Substitutions in a minibinder against carbon monoxide dehydrogenase subunit G

The target is carbon monoxide dehydrogenase subunit G from Alicyclobacillus: MQVSSEFEVKCPQEQVFAFVSTPERLAKCIPGCSQLTDLGEGNYGATLEVEVAFLKLKFDVTVRLTEVNAPSSLKAVVDGKPKALAGKLSGTVDLTVRAVDEQTTRIHYVLDQTITGKLGGIGQSVFRAKCEEMGSLFAENLKAALTHPQEALS

The starting minibinder is: GGYFEYYEVKSEEHFDKIVSSAKEIFSEYFGYSLTDEEIIVKGGELLRNNPELQKKFKELLNQ

Computed backbone of the complex, before any changes:
């Protein structure tokens, strides 16, 4: 299952990349994400709470940064384990940051995910729709954080 | 909060009870048997729009 998004923000490329490559700040833009912990060596842990249909699911998430090419791109591997169900959500994130002009930057990401076990019984279409909704909220939160740094989401 | 509360899945047994309870109530409302996926997809919208069904569903899960 692949989900992608592209949007622009009125913020210079290097400042955008500095923000998105800082997991502690970036995680605050992700709906339902909390308890971000630096595990060392480019590894991070977090809790993700996802409301899907009428269910609430909690995941233990591990993220490993595999490539960091400042100021333009990064890649990560993401593993999610539901707290209460057998299965996993595994995937990769490719994120690119490209200047449109000196004060405007285009952000593009591709999330490629695999869902296994009893978790997959919820349905691929349901998870796709939820990922797209979360992605739209993420983009809104990221734009807000980058254009009003003193009013960052907290 | 507010008018709609999501049901936190606490175990596989709890998930199975949630789905079976939803099948009982939502199949009566829709007039046909629903698959597990259909219950999740259609059930969310139904519950959001119907506080009386939310109450019945919550009561059934607490039995």
């Amino acid at each position: 299952m692949q989900v992608s998004s592209e949007f622009e923000v009125k913020c210079p490329q290097e400042q955008v990349f500095a923000f998105v490559s800082t997991p502690e700040r970036l995680a605050k833009c992700i709906p339902g994400c909390s308890q971000l912990t630096d595990l060392g060596e480019g590894n991070y842990g977090a809790t993700l709470e996802v409301e899907v249909a009428f269910l609430k699911l909690k995941f233990d998430v591990t993220v490993r940064l595999t490539e960091v090419n400042a100021p333009s791109s990064l890649k990560a591997v993401v593993d999610g384990k539901p707290k209460a169900l057998a299965g996993k959500l595994s995937g990769t994130v490719d994120l690119t940051v490209r200047a449109v002009d000196e004060q405007t930057t285009r952000i593009h990401y591709v999330l490629d995910q695999t869902i296994t076990g009893k978790l997959g019984g919820i349905g691929q279409s349901v998870f796709r729709a939820k990922c797209e909704e979360m992605g739209s909220l993420f983009a809104e939160n990221l734009k807000a954080a980058l254009t009003h740094p003193q009013e960052a989401l907290s | 909060g507010g008018y709609f509360e999501y049901y936190e899945v606490k175990s596989e047994e709890h998930f199975d009870k949630i789905v079976s309870s939803a099948k009982e109530i939502f199949s009566e409302y829709f007039g046909y048997s629903l698959t597990d996926e259909e219950i999740i997809v259609k059930g969310g919208e139904l519950l959001r729009n119907n506080p009386e069904l939310q109450k019945k569903f919550k009561e059934l899960l607490n039995q």

All structures here are predictions, and every gain, loss or retention of binding is computed rather than measured.

1. The first substitution is I40F, in the binder's second helix, where isoleucine rests against the target's F54 and L55. The modelled interaction gets much stronger, and the variant becomes the incumbent. F40 keeps both partners and also reaches target A53 and I122, while binder F26 now meets F54 and binder E12 forms a salt bridge with target K118. The broad ring probably helps by spanning a hydrophobic patch that isoleucine only partly covers.

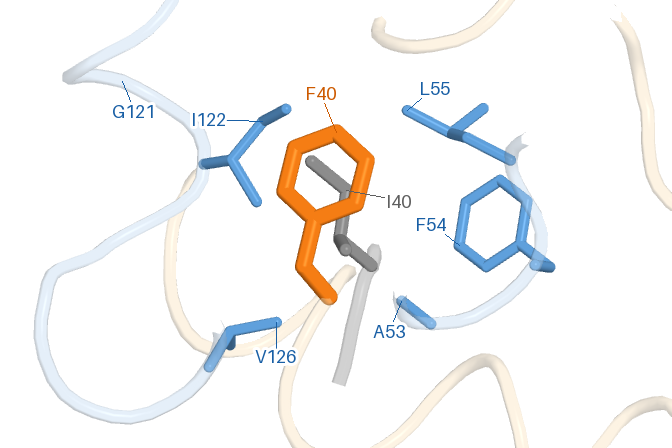
I40F beside target A53, F54, L55, I122 and V126, with the old side chain gray, the new one orange and target residues blue. Only one of the repeated predictions is pictured each time, with dashes for its possible hydrogen bonds; the description keeps to bonds found in a majority of the models.

2. S11M replaces a binder loop serine that only grazes target A84 and L85. The result is a much weaker modelled interaction. Methionine merely brushes A84, and neighbouring binder E12 loses its packing against L85, though it picks up some against K118. The longer side chain may unsettle the approach to the first helix without finding a pocket of its own.

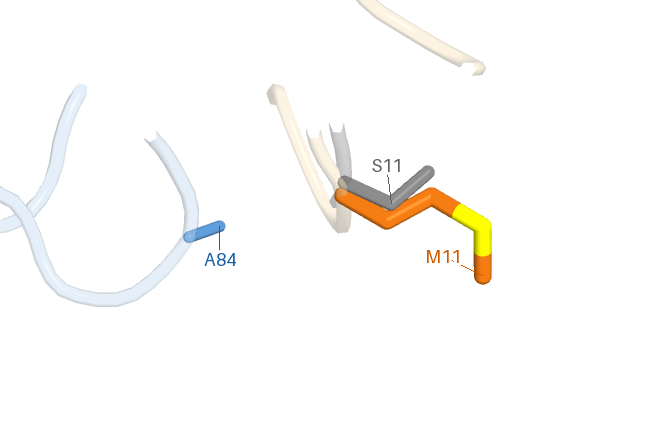
S11M shown with target A84.

3. In the second helix, binder G44 makes only glancing contact with target A53 and F54. With G44P the modelled interaction gets stronger, so this variant takes over as incumbent, carrying F40 with it. Proline sits against A53. Although it often disrupts helices, here its compact ring plausibly supplies nonpolar surface that glycine lacks.

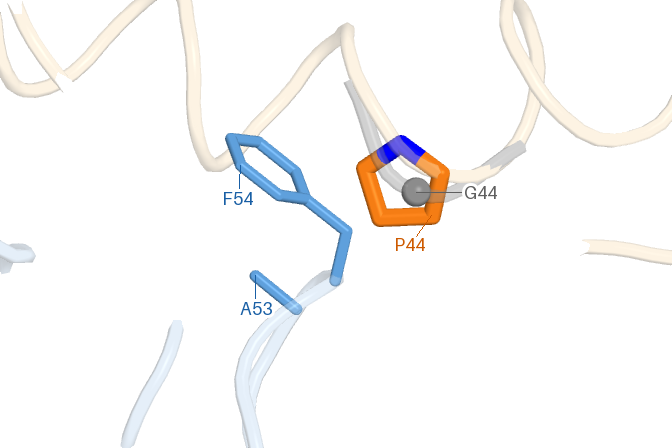
G44P next to target A53 and F54.

4. F15Y adds a hydroxyl to a ring in the binder's first helix that lies against target L55, L85, K118 and I122. The modelled interaction holds steady, and the incumbent stays. Tyrosine keeps the same partners, although binder I18 loses touch with F54. The shared aromatic ring seems to do the work.

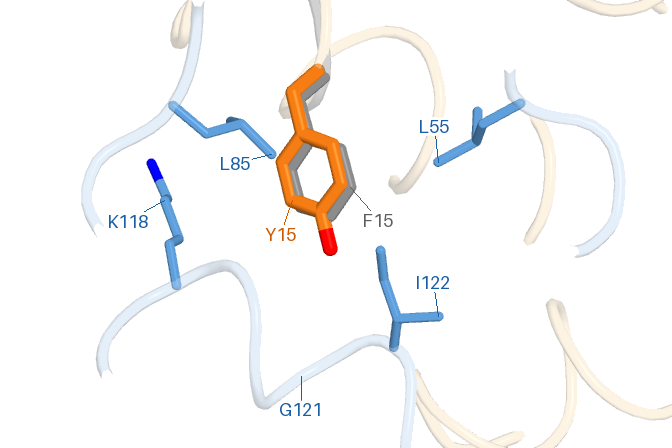
F15Y among target L55, L85, K118 and I122.

5. F40L puts leucine in place of the binder ring that touches target A53, F54, L55 and I122. This makes the modelled interaction much weaker. Leucine retains the other partners but misses L55, and both the F26 contact with target F54 and the E12 salt bridge to target K118 disappear. Binder V41 gains contact with target V126, evidently too little to compensate. Hydrophobicity alone appears insufficient at position 40.

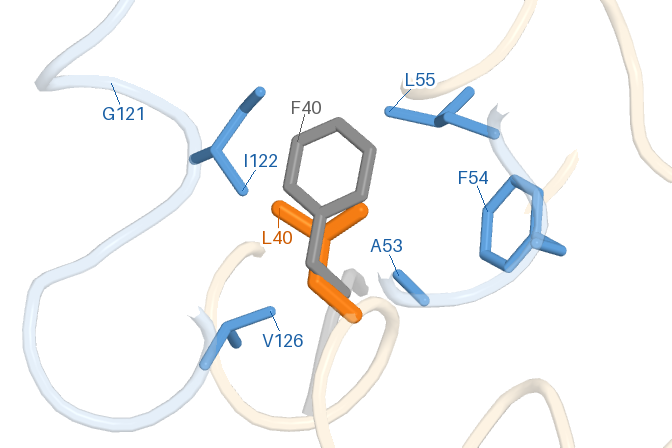
F40L with target A53, F54, L55, I122 and V126.

6. F40V tries a short, branched side chain against the same patch of target A53, F54, L55 and I122. The modelled interaction weakens sharply. Valine touches A53 and V126 but gives up F54, L55 and I122, and binder E12 again loses its salt bridge. It is probably too short to fill the ring's space.

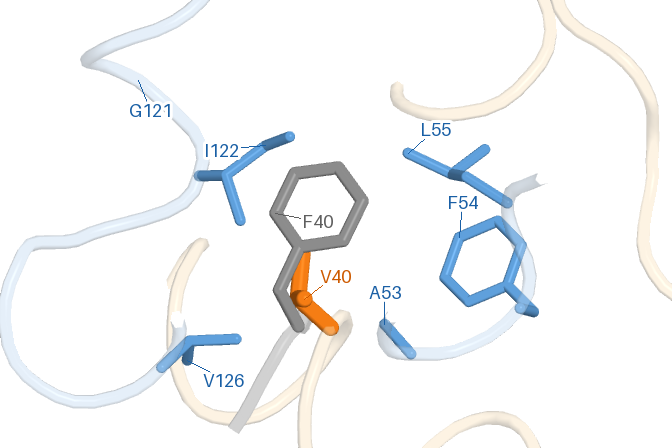
F40V with target A53, F54, L55, I122 and V126.

7. F40E introduces a negative charge where the binder's phenylalanine meets that nonpolar patch. A far weaker modelled interaction follows. Glutamate touches target A53 and hydrogen-bonds to the backbone of G123, but leaves F54, L55 and I122. Binder E12 also loses its backbone bond to target A84 and its salt bridge. The new hydrogen bond likely cannot repay the lost packing and the cost of shielding a charge from water.

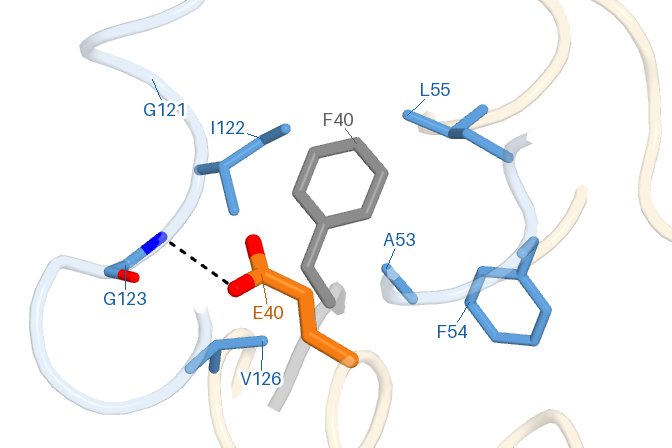
F40E with target A53, F54, L55, I122 and G123.

8. Binder I18, in the first helix, leans on target F54 and L55, and I18L exchanges it for its isomer. The modelled interaction is essentially unchanged, so I18 stays. Leucine only skims L55, while binder E12 gains packing against target K118. Close contact from position 18 may therefore be dispensable.

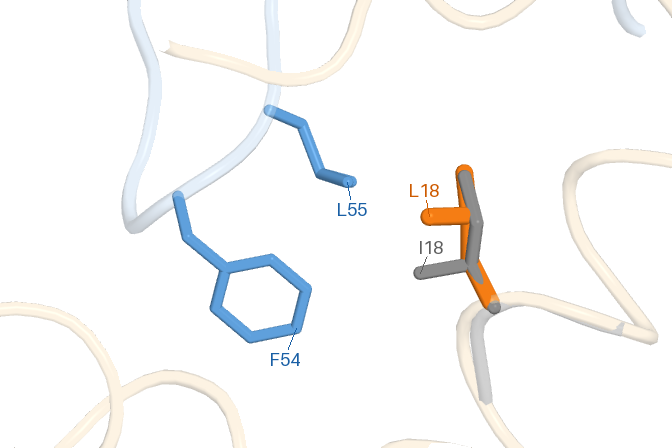
I18L near target F54 and L55.

9. Y3H alters a binder loop residue near the N-terminus that has no persistent contact with the target. Little changes in the modelled interaction, and the substitution is not kept. Histidine makes no lasting contact either, as fits a position outside the interface.

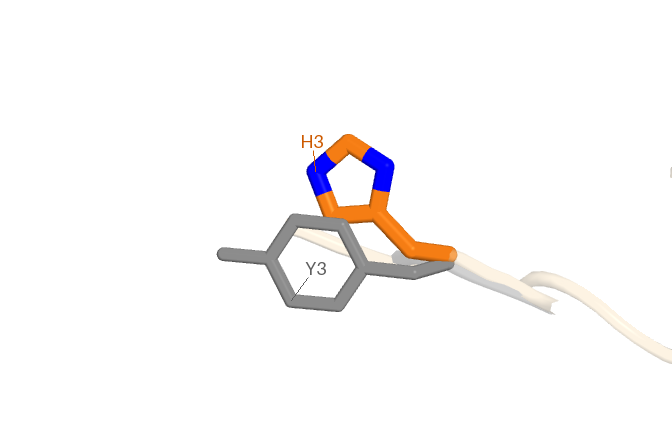
Y3H, with no target residue near enough to be drawn.

10. F40G removes the binder side chain that contacts target A53, F54, L55 and I122. The modelled interaction becomes much weaker. Glycine has only marginal contact with A53, F54, I122 and V126, and binder A22 coming against F54 does not make up the difference. Of the residues tried at position 40, only phenylalanine engages both L55 and I122, which may explain its advantage.

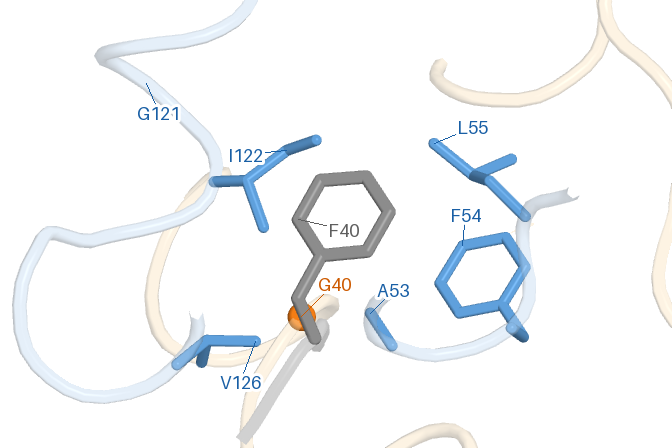
F40G with target A53, F54, L55, I122 and V126.

11. Binder loop residue E8 lies along target K56 and forms a salt bridge with K58. After E8S, the modelled interaction is about as strong as before, and the incumbent stands. Serine loses the bridge and just grazes K56, which binder Y6 now contacts. The ion pair may be worth little because water competes for both charges.

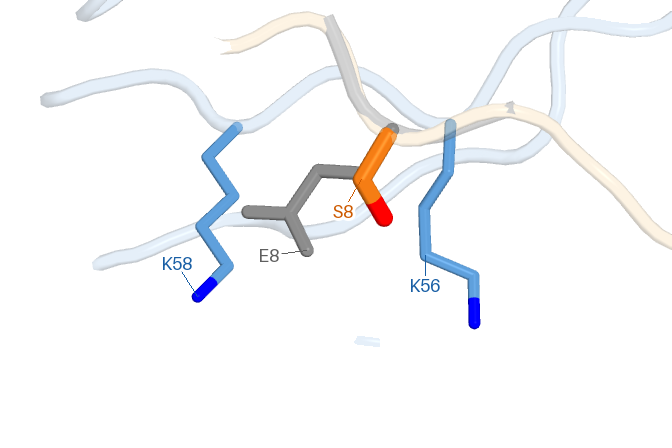
E8S beside target K56 and K58.

12. Y6W enlarges a binder loop aromatic that rests on target E51, F54 and L55. The modelled interaction gets weaker. Yet tryptophan keeps those partners, adds K56 and hydrogen-bonds to the backbone of A53. The contacts do not explain the loss, a reminder that touching more of the target need not mean fitting it better.

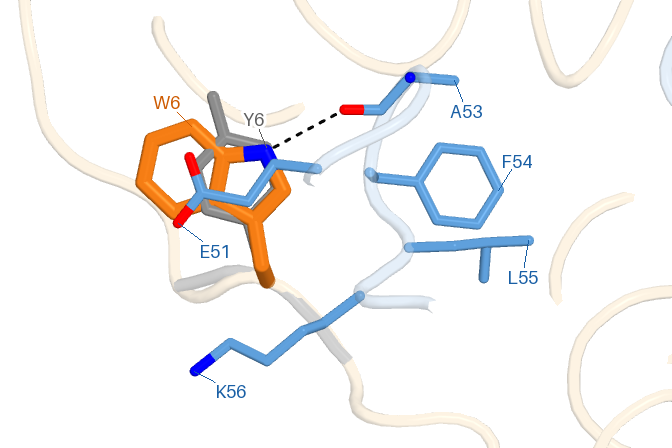
Y6W with target E51, A53, F54, L55 and K56.

13. Y7L changes the adjacent binder residue, whose backbone hydrogen-bonds to the backbone of target F54 and K56. The modelled interaction stays level, and Y7 is retained. Leucine preserves those bonds and adds packing against F54. Because the bonds come from the main chain, side-chain identity probably matters less here.

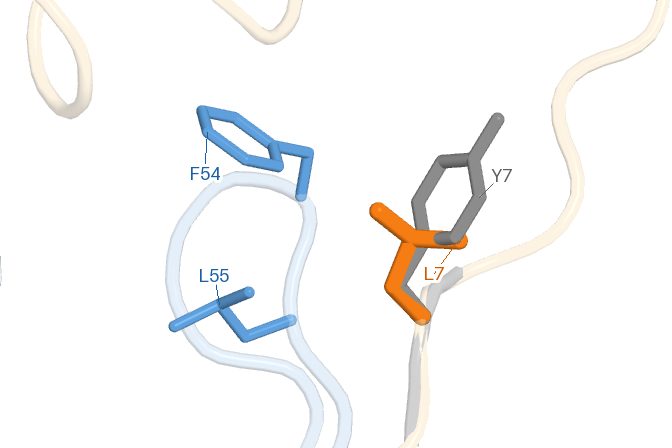
Y7L beside target F54 and L55.

14. F15Y/L61I pairs a substitution at the binder ring touching target L55, L85, K118 and I122 with one in the third helix, where L61 has no lasting target contact. Together they make the modelled interaction stronger, and this variant becomes the incumbent, with F40 and P44 retained. Y15 has the same partners as F15, and I61 remains off the interface, so the contacts offer no explanation. F15Y alone was neutral, which points to L61I or to the combination, but L61I is not tested separately.

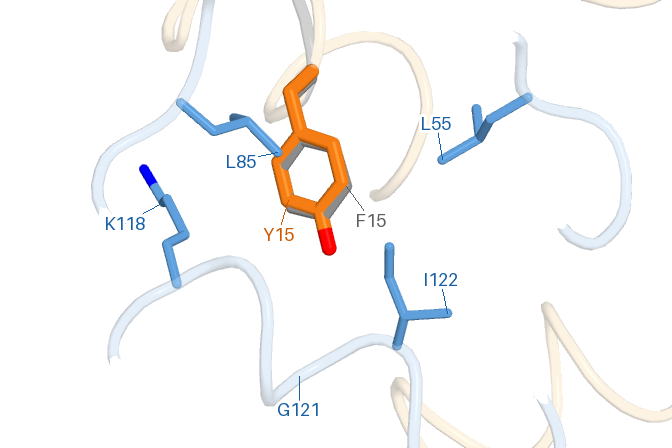
F15Y among target L55, L85, K118 and I122.

15. E8K reverses the charge of the binder glutamate that touches target K56 and pairs with K58. No clear change appears in the modelled interaction, and E8 stays. Lysine lightly brushes target E49 and K56, binder Y6 gains contact with K56, and Y15 loses target I122. Tolerance of a positive charge beside the target's lysines again suggests that this salt bridge contributes little.

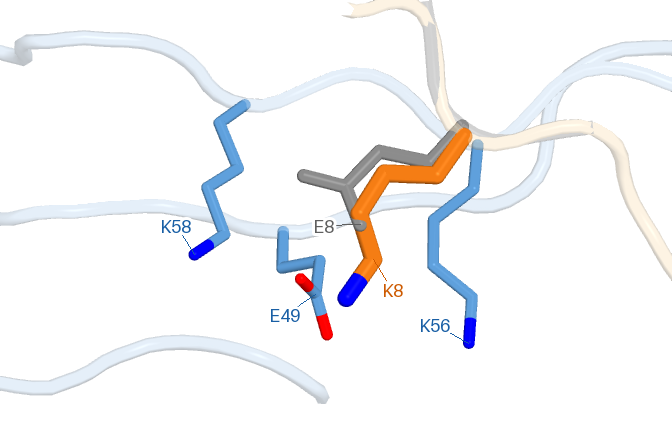
E8K near target E49, K56 and K58.

16. E8D/E12D shortens two binder glutamates. E8 contacts target K56 and K58, while E12, in the first helix, hydrogen-bonds to the backbone of A84 and A86, nestles against L85 and A86, and forms a salt bridge with K118. The modelled interaction is roughly preserved, and neither substitution is kept. D8 still pairs with K58. D12 retains the hydrogen bonds and the L85 contact, but touches K118 without a salt bridge. That bridge thus seems dispensable, at least in this combination.

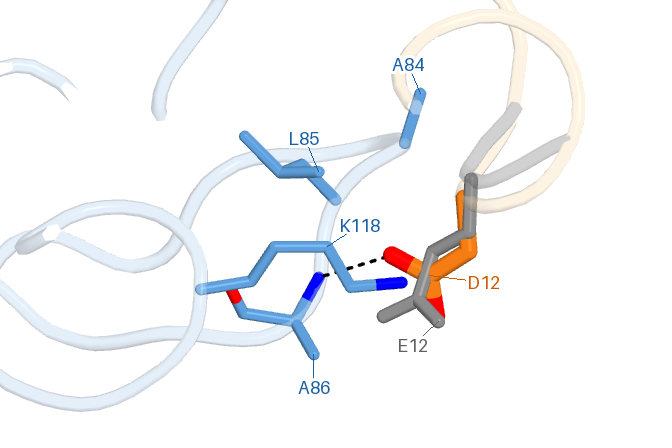
E12D with target A84, L85, A86 and K118.

17. F26H places a smaller, more polar ring in the binder's first helix, where phenylalanine contacts target F54. The modelled interaction weakens, and the incumbent is unchanged. Histidine makes no sustained target contact, and binder E37 loses its hydrogen bond to target S125. Binder A22 and I39 now touch F54, but they apparently cannot replace the aromatic contact.

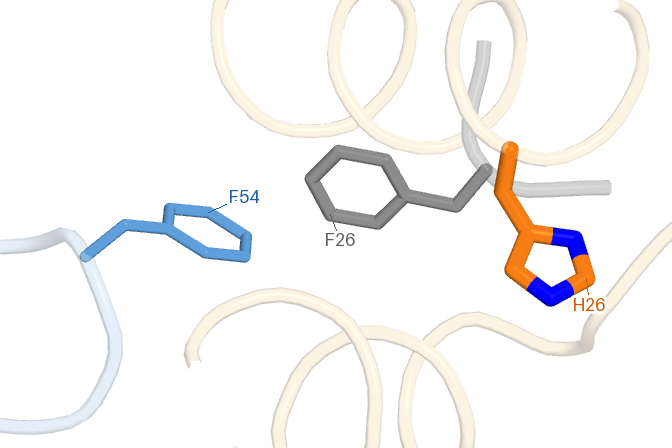
F26H near target F54.

The best design overall is variant 14, which carries F15Y/I40F/G44P/L61I. Its modelled interaction is much stronger than that of the starting design, and its interface is predicted with confidence.

Its sequence is: GGYFEYYEVKSEEHYDKIVSSAKEIFSEYFGYSLTDEEIFVKGPELLRNNPELQKKFKELINQ

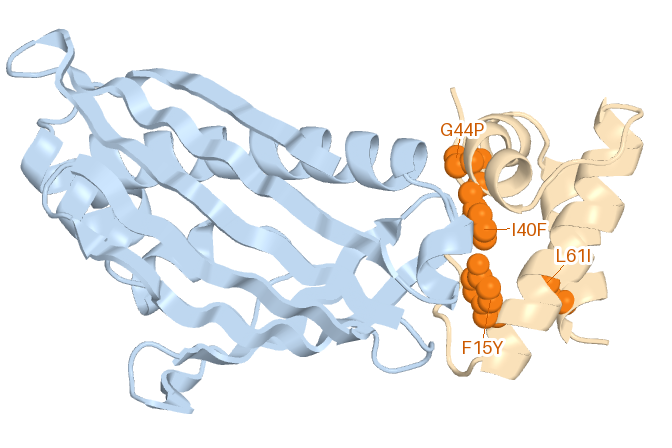
The final complex, with the target pale blue, the binder pale orange and side chains that differ from the start as orange spheres.

The predictions favor a binder that encloses the target's A53, F54 and L55 in nonpolar side chains and reaches across to I122. Position 40 is the clearest requirement, with phenylalanine far ahead of isoleucine, leucine, valine, glutamate and glycine. Around it, the models prefer proline to glycine at 44 and phenylalanine to histidine at 26. Binder F4, I18, L47 and F57 complete the surround of target F54. At position 15, either phenylalanine or tyrosine covers target L55, L85, K118 and I122, with tyrosine coming out ahead only alongside I61.

Backbone hydrogen bonds run from binder positions 7 and 9 to the target's F54 to K56 segment, and from position 12 to its A84 to A86 loop. These look worth preserving, although leucine at 7 and aspartate at 12 can also make them. Charge at position 8 appears to matter little, and positions 3 and 18 accept the substitutions tried. The predictions argue against shrinking or charging position 40, putting a polar ring at 26, and adding bulk through tryptophan at 6 or methionine at 11.